The target is a STAS domain-containing protein from Micromonosporaceae.

Target sequence: MTTATVDVTTSSDGTLVIHPLGRLDAEDTIGLRRTVVRAIRHDRPLRLVLDLTDAVDLDPINLGTLAAACHLGDDHQVAVFLDHRSPALAERLHAAGVPRHRLRHVS

Starting minibinder sequence: MEKETELFIENYKELYKGEPRFERRFKEKEEEFREFVKKFFSSKDEKERERILKQLFEFLEELRKERRRR

Predicted starting complex, target first:
């Protein structure tokens, strides 16, 4: 049983938004991974936003999944951005392999 | 603990499924990666765990970055 929900919406300009809500523990990685891979390899929007502004407690597995999304996006011509409100989270994501220009601070 | 290790490893196998170069190189280095993951979950010190985690991510990035020539 997962403790988090992952919302997926499409903006009017075609941007796909993946919005995890709540705690993302290790068991939640299966759903997150499936959502990310489908978005990048099958849907292939020009822009994908991972909205992390409501995510709480990211297990290390999920840090790896989010970093992999950036790399997969590069290979599939999807521009991936990670929106956050936490400098500490941004630092962890950068250490996991996310380039700085993909990390967007949302106030 | 062994379940956590397997989940971590399986996650990366599934993420890069369909990426032949990464799959081949990962298969060759899977045991080394598993030892890093085991070390991560065995550590009690949060700072040490974070350091090992960074080494894990660097290991994976080196596999992905690949040499530019054959």
């Amino acid at each position: 049983m997962t403790t988090a929900t992952v919302d997926v919406t499409t903006s009017s300009d075609g941007t796909l938004v993946i919005h995890p809500l709540g705690r993302l523990d290790a068991e939640d990685t299966i759903g997150l991974r499936r959502t990310v891979v489908r978005a990048i390899r099958h849907d292939r929007p020009l822009r994908l936003v991972l909205d992390l502004t409501d995510a709480v407690d990211l297990d290390p597995i999920n840090l790896g999944t989010l970093a992999a999304a950036c790399h997969l996006g590069d290979d599939h011509q999807v521009a991936v951005f990670l929106d956050h409100r936490s400098p500490a989270l941004a630092e962890r994501l950068h250490a996991a392999g996310v380039p700085r220009h993909r990390l967007r601070h949302v106030s | 603990m062994e379940k956590e290790t397997e989940l971590f490893i399986e996650n990366y196998k599934e993420l890069y499924k369909g990426e032949p170069r990464f799959e081949r190189r990962f298969k060759e280095k899977e045991e080394e990666f598993r030892e890093f993951v085991k070390k991560f979950f065995s550590s009690k010190d949060e700072k040490e765990r974070e350091r090992i985690l960074k080494q894990l991510f660097e290991f994976l990035e080196e596999l992905r970055k690949e040499r530019r020539r054959r």

All structures and binding outcomes described here were predicted by computation, and none was measured.

The first step, L7K, left computed binding about the same. Leu7, in the binder's first helix, had rested against the target's Ala26 and Ile61, whereas lysine formed a hydrogen bond to the Ala26 backbone. The polar contact may have roughly repaid the lost packing. The starting design remained the incumbent, the best design so far and the basis for the next substitution.

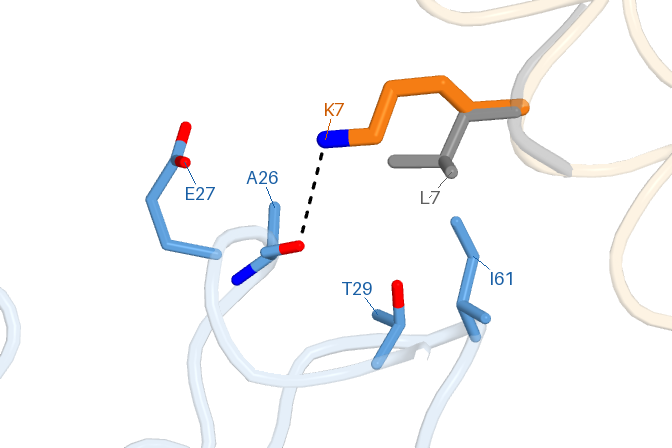
L7K near the target's Ala26, Glu27, Thr29 and Ile61, with the old side chain in gray, the new one in orange and target residues in blue. Here and below, any dashes link polar atoms that lie close in one sampled model; the text follows the consensus of the predictions, so the two can differ.

With E14I, computed binding went down sharply. Glu14, also in the first helix, had lain against the target's Arg33, and the variant could not be placed on the target with confidence. Although the original contact was packing rather than a salt bridge, an acidic side chain plausibly suited the positive arginine better than a branched hydrocarbon did. The substitution was discarded.

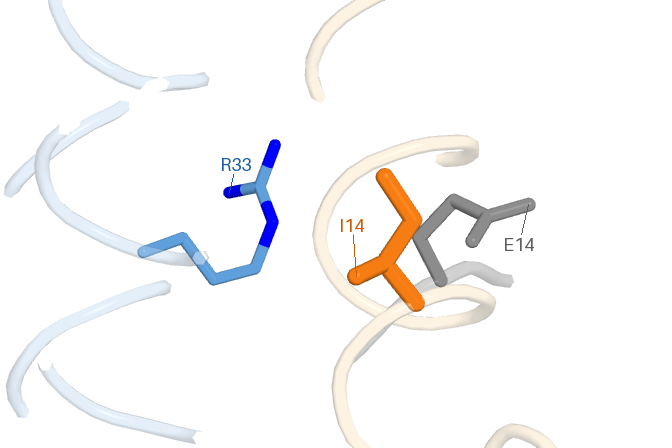
E14I beside the target's Arg33.

L15R brought a large predicted loss. The neighboring binder residue, Leu15, had nestled against the target's Arg33, Thr65 and Ala68. No reliable complex emerged with arginine, so its contacts were unknown. A long, charged side chain probably fitted poorly where leucine had made nonpolar contacts, especially so near another arginine. Leu15 was retained.

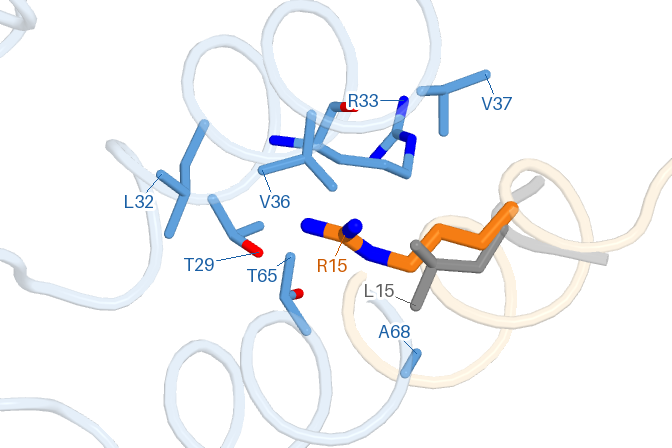
L15R, laid onto the earlier design's pose, among the target's Thr29, Leu32, Arg33, Val36, Val37, Thr65 and Ala68.

The pair L15E/E19M was predicted to impair binding severely, and its binding mode was uncertain. Besides replacing Leu15, it removed Glu19, a binder loop residue that had touched the target's Leu72 and hydrogen-bonded to His76 while sitting near the like-charged Asp75. Methionine would have relieved that repulsion but given up the hydrogen bond. Either substitution could have been responsible, though trouble with a charge at position 15 would agree with the previous step. Neither was kept.

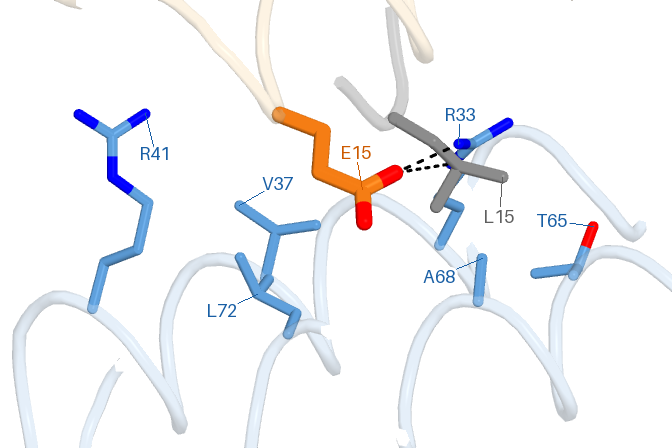
L15E with the target's Arg33, Val37, Arg41, Thr65, Ala68 and Leu72.

Next came L15V/G18F, for which computed binding went far down and no dependable pose was found. Valine was nonpolar but shorter than leucine, and may not have reached the target's Thr65 and Ala68. Phenylalanine put a bulky ring into the binder's loop, where Gly18 had only grazed the target's Arg41. The two effects could not be separated, and the incumbent stood.

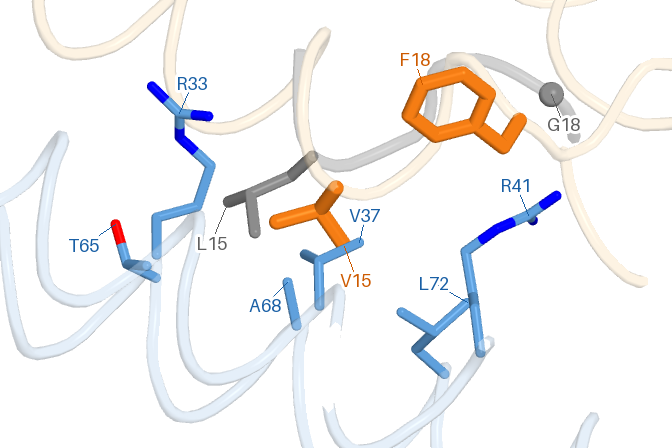
L15V/G18F with the target's Arg33, Val37, Arg41, Thr65, Ala68 and Leu72.

G18D/E19K was predicted to diminish binding greatly. On charge alone it looked reasonable, offering an aspartate near the target's Arg41 and a lysine near its Asp75. Yet the model produced no convincing complex. Losing the flexibility of the binder's Gly18, or the hydrogen bond from its Glu19 to the target's His76, may have outweighed any attraction. The pair was rejected.

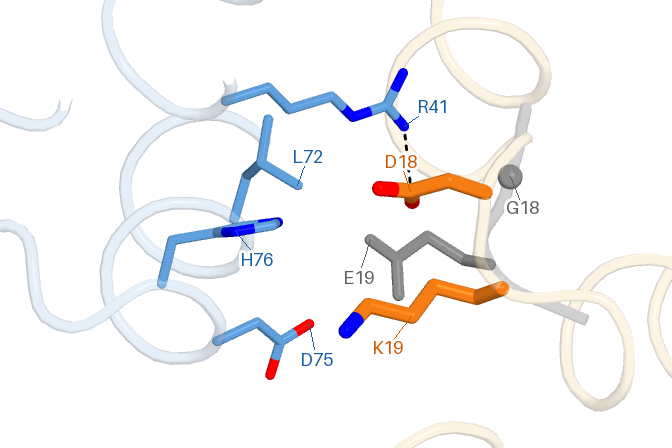
G18D/E19K near the target's Arg41, Leu72, Asp75 and His76.

A large predicted loss followed F57L/R64L, in the binder's third helix. Phe57 had covered the target's Leu63, Gly64 and Ala96, while the binder's Arg64 had lain against the target's His71 and hydrogen-bonded to it. Leucine offered less surface than the aromatic ring and could not donate a side-chain hydrogen bond as arginine did. With the variant's position unresolved, either shortfall was a possible cause, and both original residues stayed.

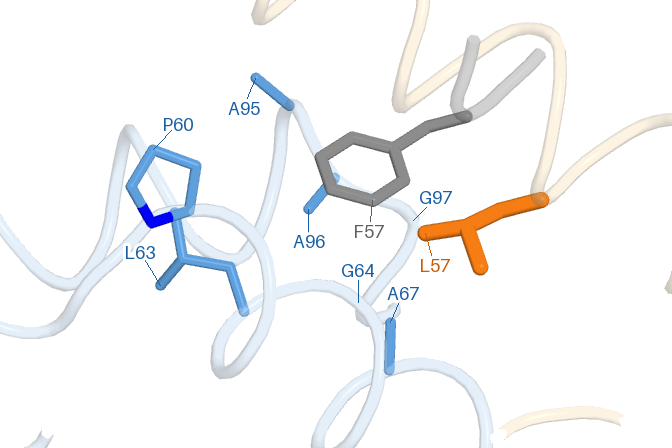
F57L with the target's Pro60, Leu63, Gly64, Ala67, Ala95, Ala96 and Gly97.

For F57D/R64S, at the same binder positions, computed binding also went down steeply, again without a trustworthy pose. Aspartate would have brought a charge to the nonpolar patch around the target's Leu63 and Ala96, and serine was probably too short to reach its His71. This pair was dropped too. Together, the two steps suggested that at least one of these positions needed its large side chain.

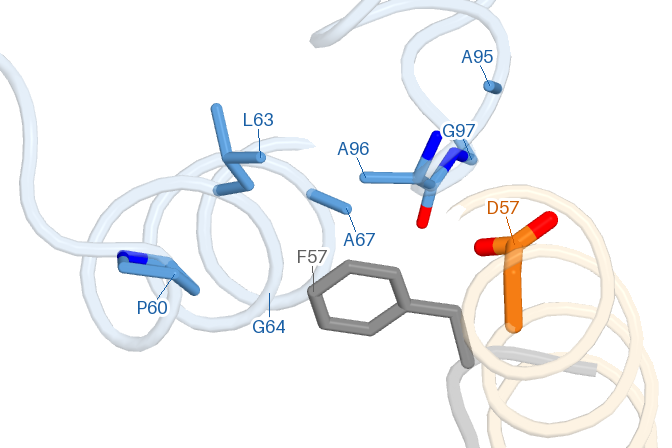
F57D with the target's Pro60, Leu63, Gly64, Ala67, Ala95, Ala96 and Gly97.

G18E was predicted to impair binding. Where glycine had hardly reached the target's Arg41, glutamate packed against it and formed a salt bridge. However, the binder's Lys17 lost its backbone hydrogen bond to that same arginine, and its Phe57 lost contact with the target's Leu63. The new side chain may have shifted the loop and the binder's seating, so that an attractive ion pair cost more than it supplied. Gly18 stayed.

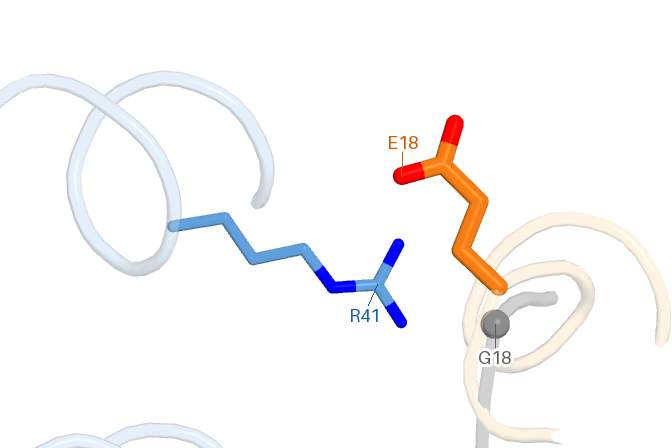
G18E beside the target's Arg41.

G18A/K54R gave a large predicted loss and no pose that could be trusted. Both substitutions were chemically mild, and the binder's Gly18 and Lys54 had only brushed the target's Arg41 and Ala95, respectively, so the contacts did not explain the result. Every variant lacking Gly18 had fared worse, however, which hinted that the loop needed a backbone shape that glycine adopts most easily. The incumbent was unchanged.

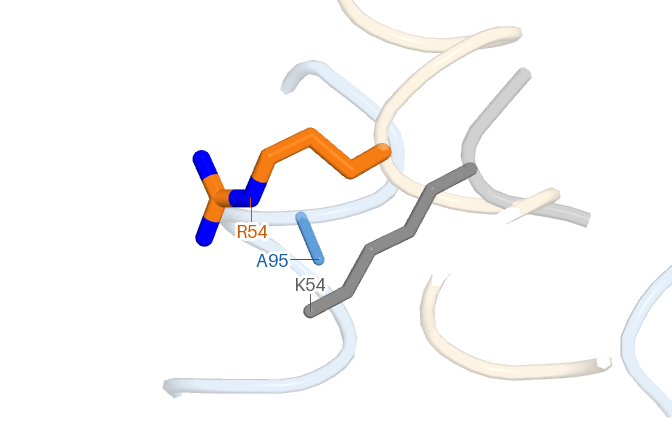
K54R beside the target's Ala95.

With F40H/L56V, computed binding went up. Phe40, in the binder's second helix, had leaned on the target's Pro60, but histidine made no persistent contact, and neither did leucine or valine at position 56 in the third helix. Elsewhere, the binder's Tyr12 gained a hydrogen bond to the backbone of the target's Ile61. The binder's Phe57 picked up the target's Pro60 in place of Gly64, and its Tyr16 left the target's Leu72. The benefit seemed indirect, perhaps a resettling of the helices, and could not be assigned to either substitution. This variant became the incumbent.

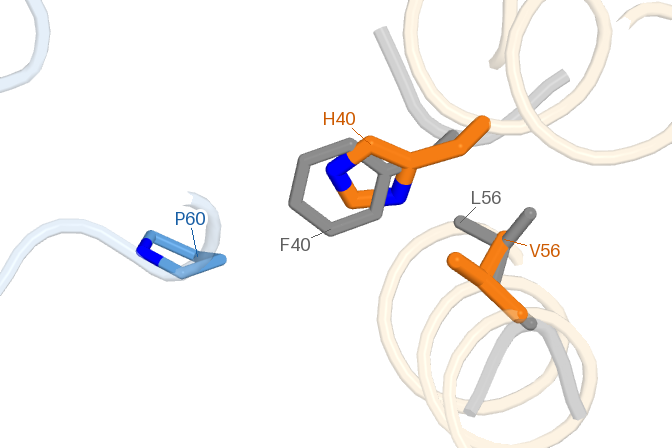
F40H/L56V with the target's Pro60.

L7M/S43E made no appreciable difference to computed binding. In the incumbent, Leu7 touched the target's Ala26 and Thr29, and methionine touched Ala26 and Ile61 instead. Binder loop position 43 had no lasting contact before or after. The binder's Tyr16 gained packing on the target's Ala68 and Leu72, and its Tyr12 moved its hydrogen bond from the backbone of the target's Ile61 to that of Gly64. Meanwhile, the binder's Asn11 and Phe57 lost the target's Thr29 and Pro60, respectively. These exchanges apparently balanced, and the pair was not adopted.

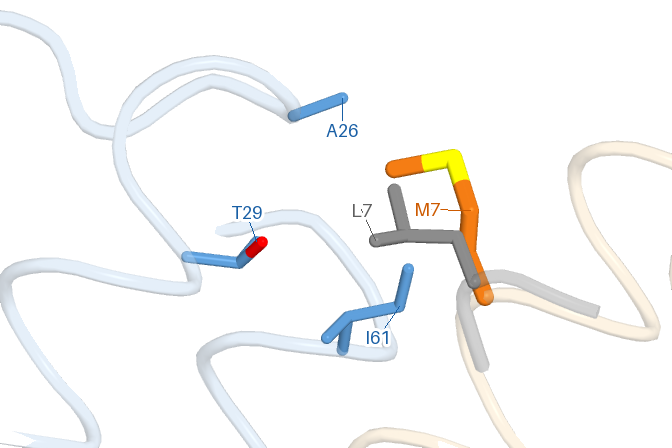
L7M with the target's Ala26, Thr29 and Ile61.

Computed binding went down heavily with L60R/E61I, leaving no credible docked arrangement. In the incumbent's third helix, Glu61 hydrogen-bonded to the target's His71, which an isoleucine side chain could not do. The binder's Leu60 had no stable target contact, but it may have supported the helical bundle, where a charged arginine could have been disruptive. Neither explanation was tested alone, and the pair was set aside.

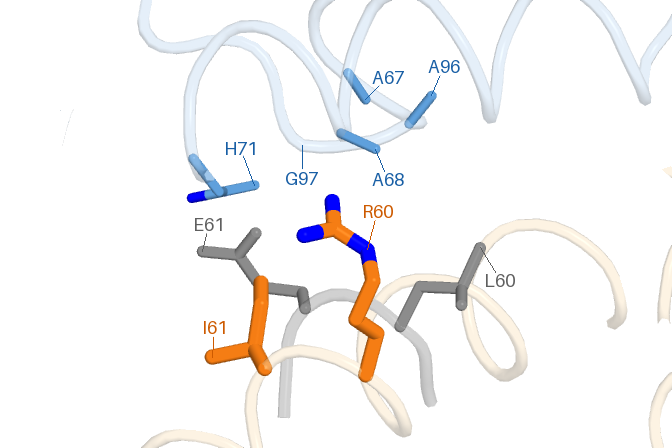
L60R/E61I with the target's Ala67, Ala68, His71, Ala96 and Gly97.

Y12I was predicted to boost binding. Tyr12, in the binder's first helix, had packed against the target's Ile61 and Gly64 and hydrogen-bonded to the Ile61 backbone, whereas isoleucine made no consistent target contact. The binder's Tyr16, a turn further along, now settled against the target's Ala68 and His71 and hydrogen-bonded to the histidine. Contacts from the binder's Leu7, Asn11 and Phe57 to the target's Ala26, Thr29 and Pro60, respectively, disappeared. Removing the bulky ring may have let the helix sit in a way that better engaged Tyr16. The substitution was carried forward in the new incumbent.

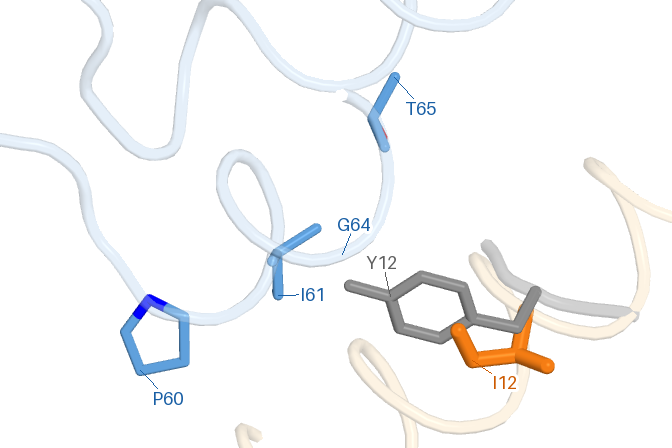
Y12I with the target's Pro60, Ile61, Gly64 and Thr65.

L7K/E61N produced a predicted gain. At binder position 7, both leucine and lysine merely skimmed the target's Ile61. The binder's Glu61 no longer had a regular partner in this incumbent, and asparagine only just reached the target's Ala96 and Gly97. The binder's Arg67 also lost its packing and hydrogen bond with the target's His71, so the contacts offered no clear reason for the gain. L7K alone had been neutral, but in a different background, which left the credit undivided. Both substitutions entered the incumbent.

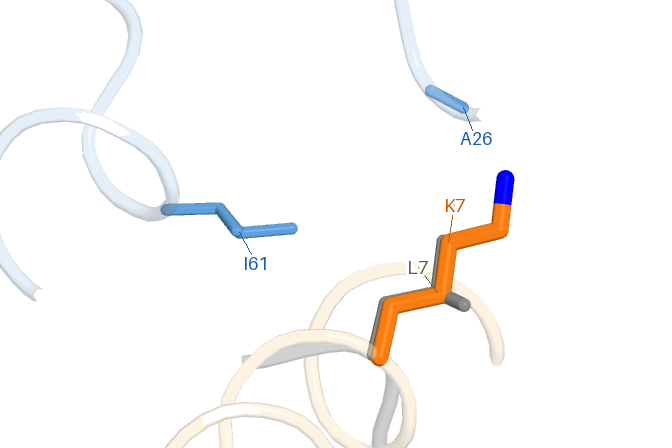
L7K near the target's Ala26 and Ile61.

Computed binding held about level with V56I/R67A. Neither binder position, 56 in the third helix or 67 in the tail, engaged the target consistently before or after, which probably explained the tolerance. The binder's Lys7 gained a hydrogen bond to the backbone of the target's Ala26, and its Arg68 formed a salt bridge with the target's Asp75, but these brought no net predicted benefit. The incumbent was retained.

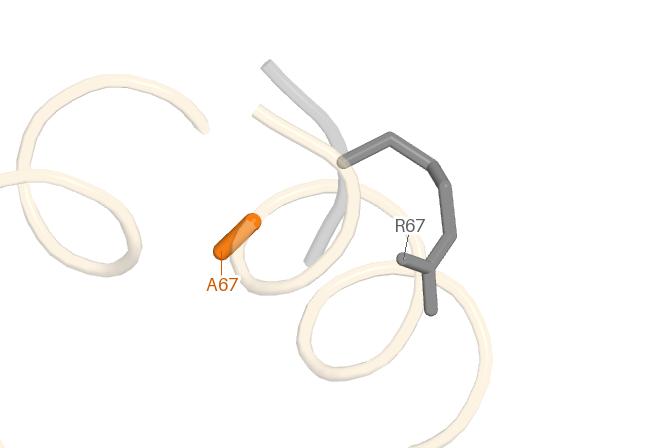
R67A, with the old binder laid onto the new pose and no target residue close enough to be drawn.

The best design overall therefore carried L7K/Y12I/F40H/L56V/E61N. It was predicted to bind far better than the starting design, with a confidently modelled interface.

Final minibinder sequence: MEKETEKFIENIKELYKGEPRFERRFKEKEEEFREFVKKHFSSKDEKERERILKQVFEFLNELRKERRRR

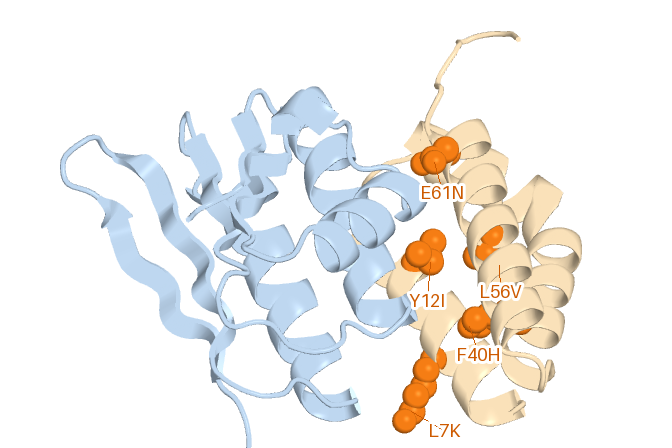
The whole final complex, with the target in pale blue, the binder in pale orange and the side chains that differ from the start as orange spheres.

Taken together, the predictions favored nonpolar cover for the target's largely helical face, with polar partners around it. On the binder's first helix, that meant leucine at 15 against the target's Arg33, Thr65 and Ala68, and glutamate at 14 beside Arg33. Isoleucine was preferred to tyrosine at binder position 12, apparently helping Tyr16 engage the target's Ala68, His71 and Leu72. The binder's Asn11 hydrogen-bonded to the target's Arg33 and Thr65, and its Phe8 covered Pro60 and Ile61, though neither binder residue was varied.

In the binder's loop, the predictions favored glycine at 18, with the Lys17 backbone bonded to the target's Arg41 and Glu19 reaching the target's Arg41 and His76. On the third helix, they favored keeping aromatic Phe57 over the target's Leu63, Gly64 and Ala96, together with a long Arg64 against its Ala67 and His71. The binder's His40 and Leu53 flanked the target's Pro60 in the final model, and its Glu50 paired with the target's Arg92. Binder positions 7, 43, 56 and 67 tolerated the changes tried. The predictions disfavored a charge at binder position 15, isoleucine at 14, a side chain at 18, shrinking 57 and 64 together, and combining arginine at 60 with isoleucine at 61.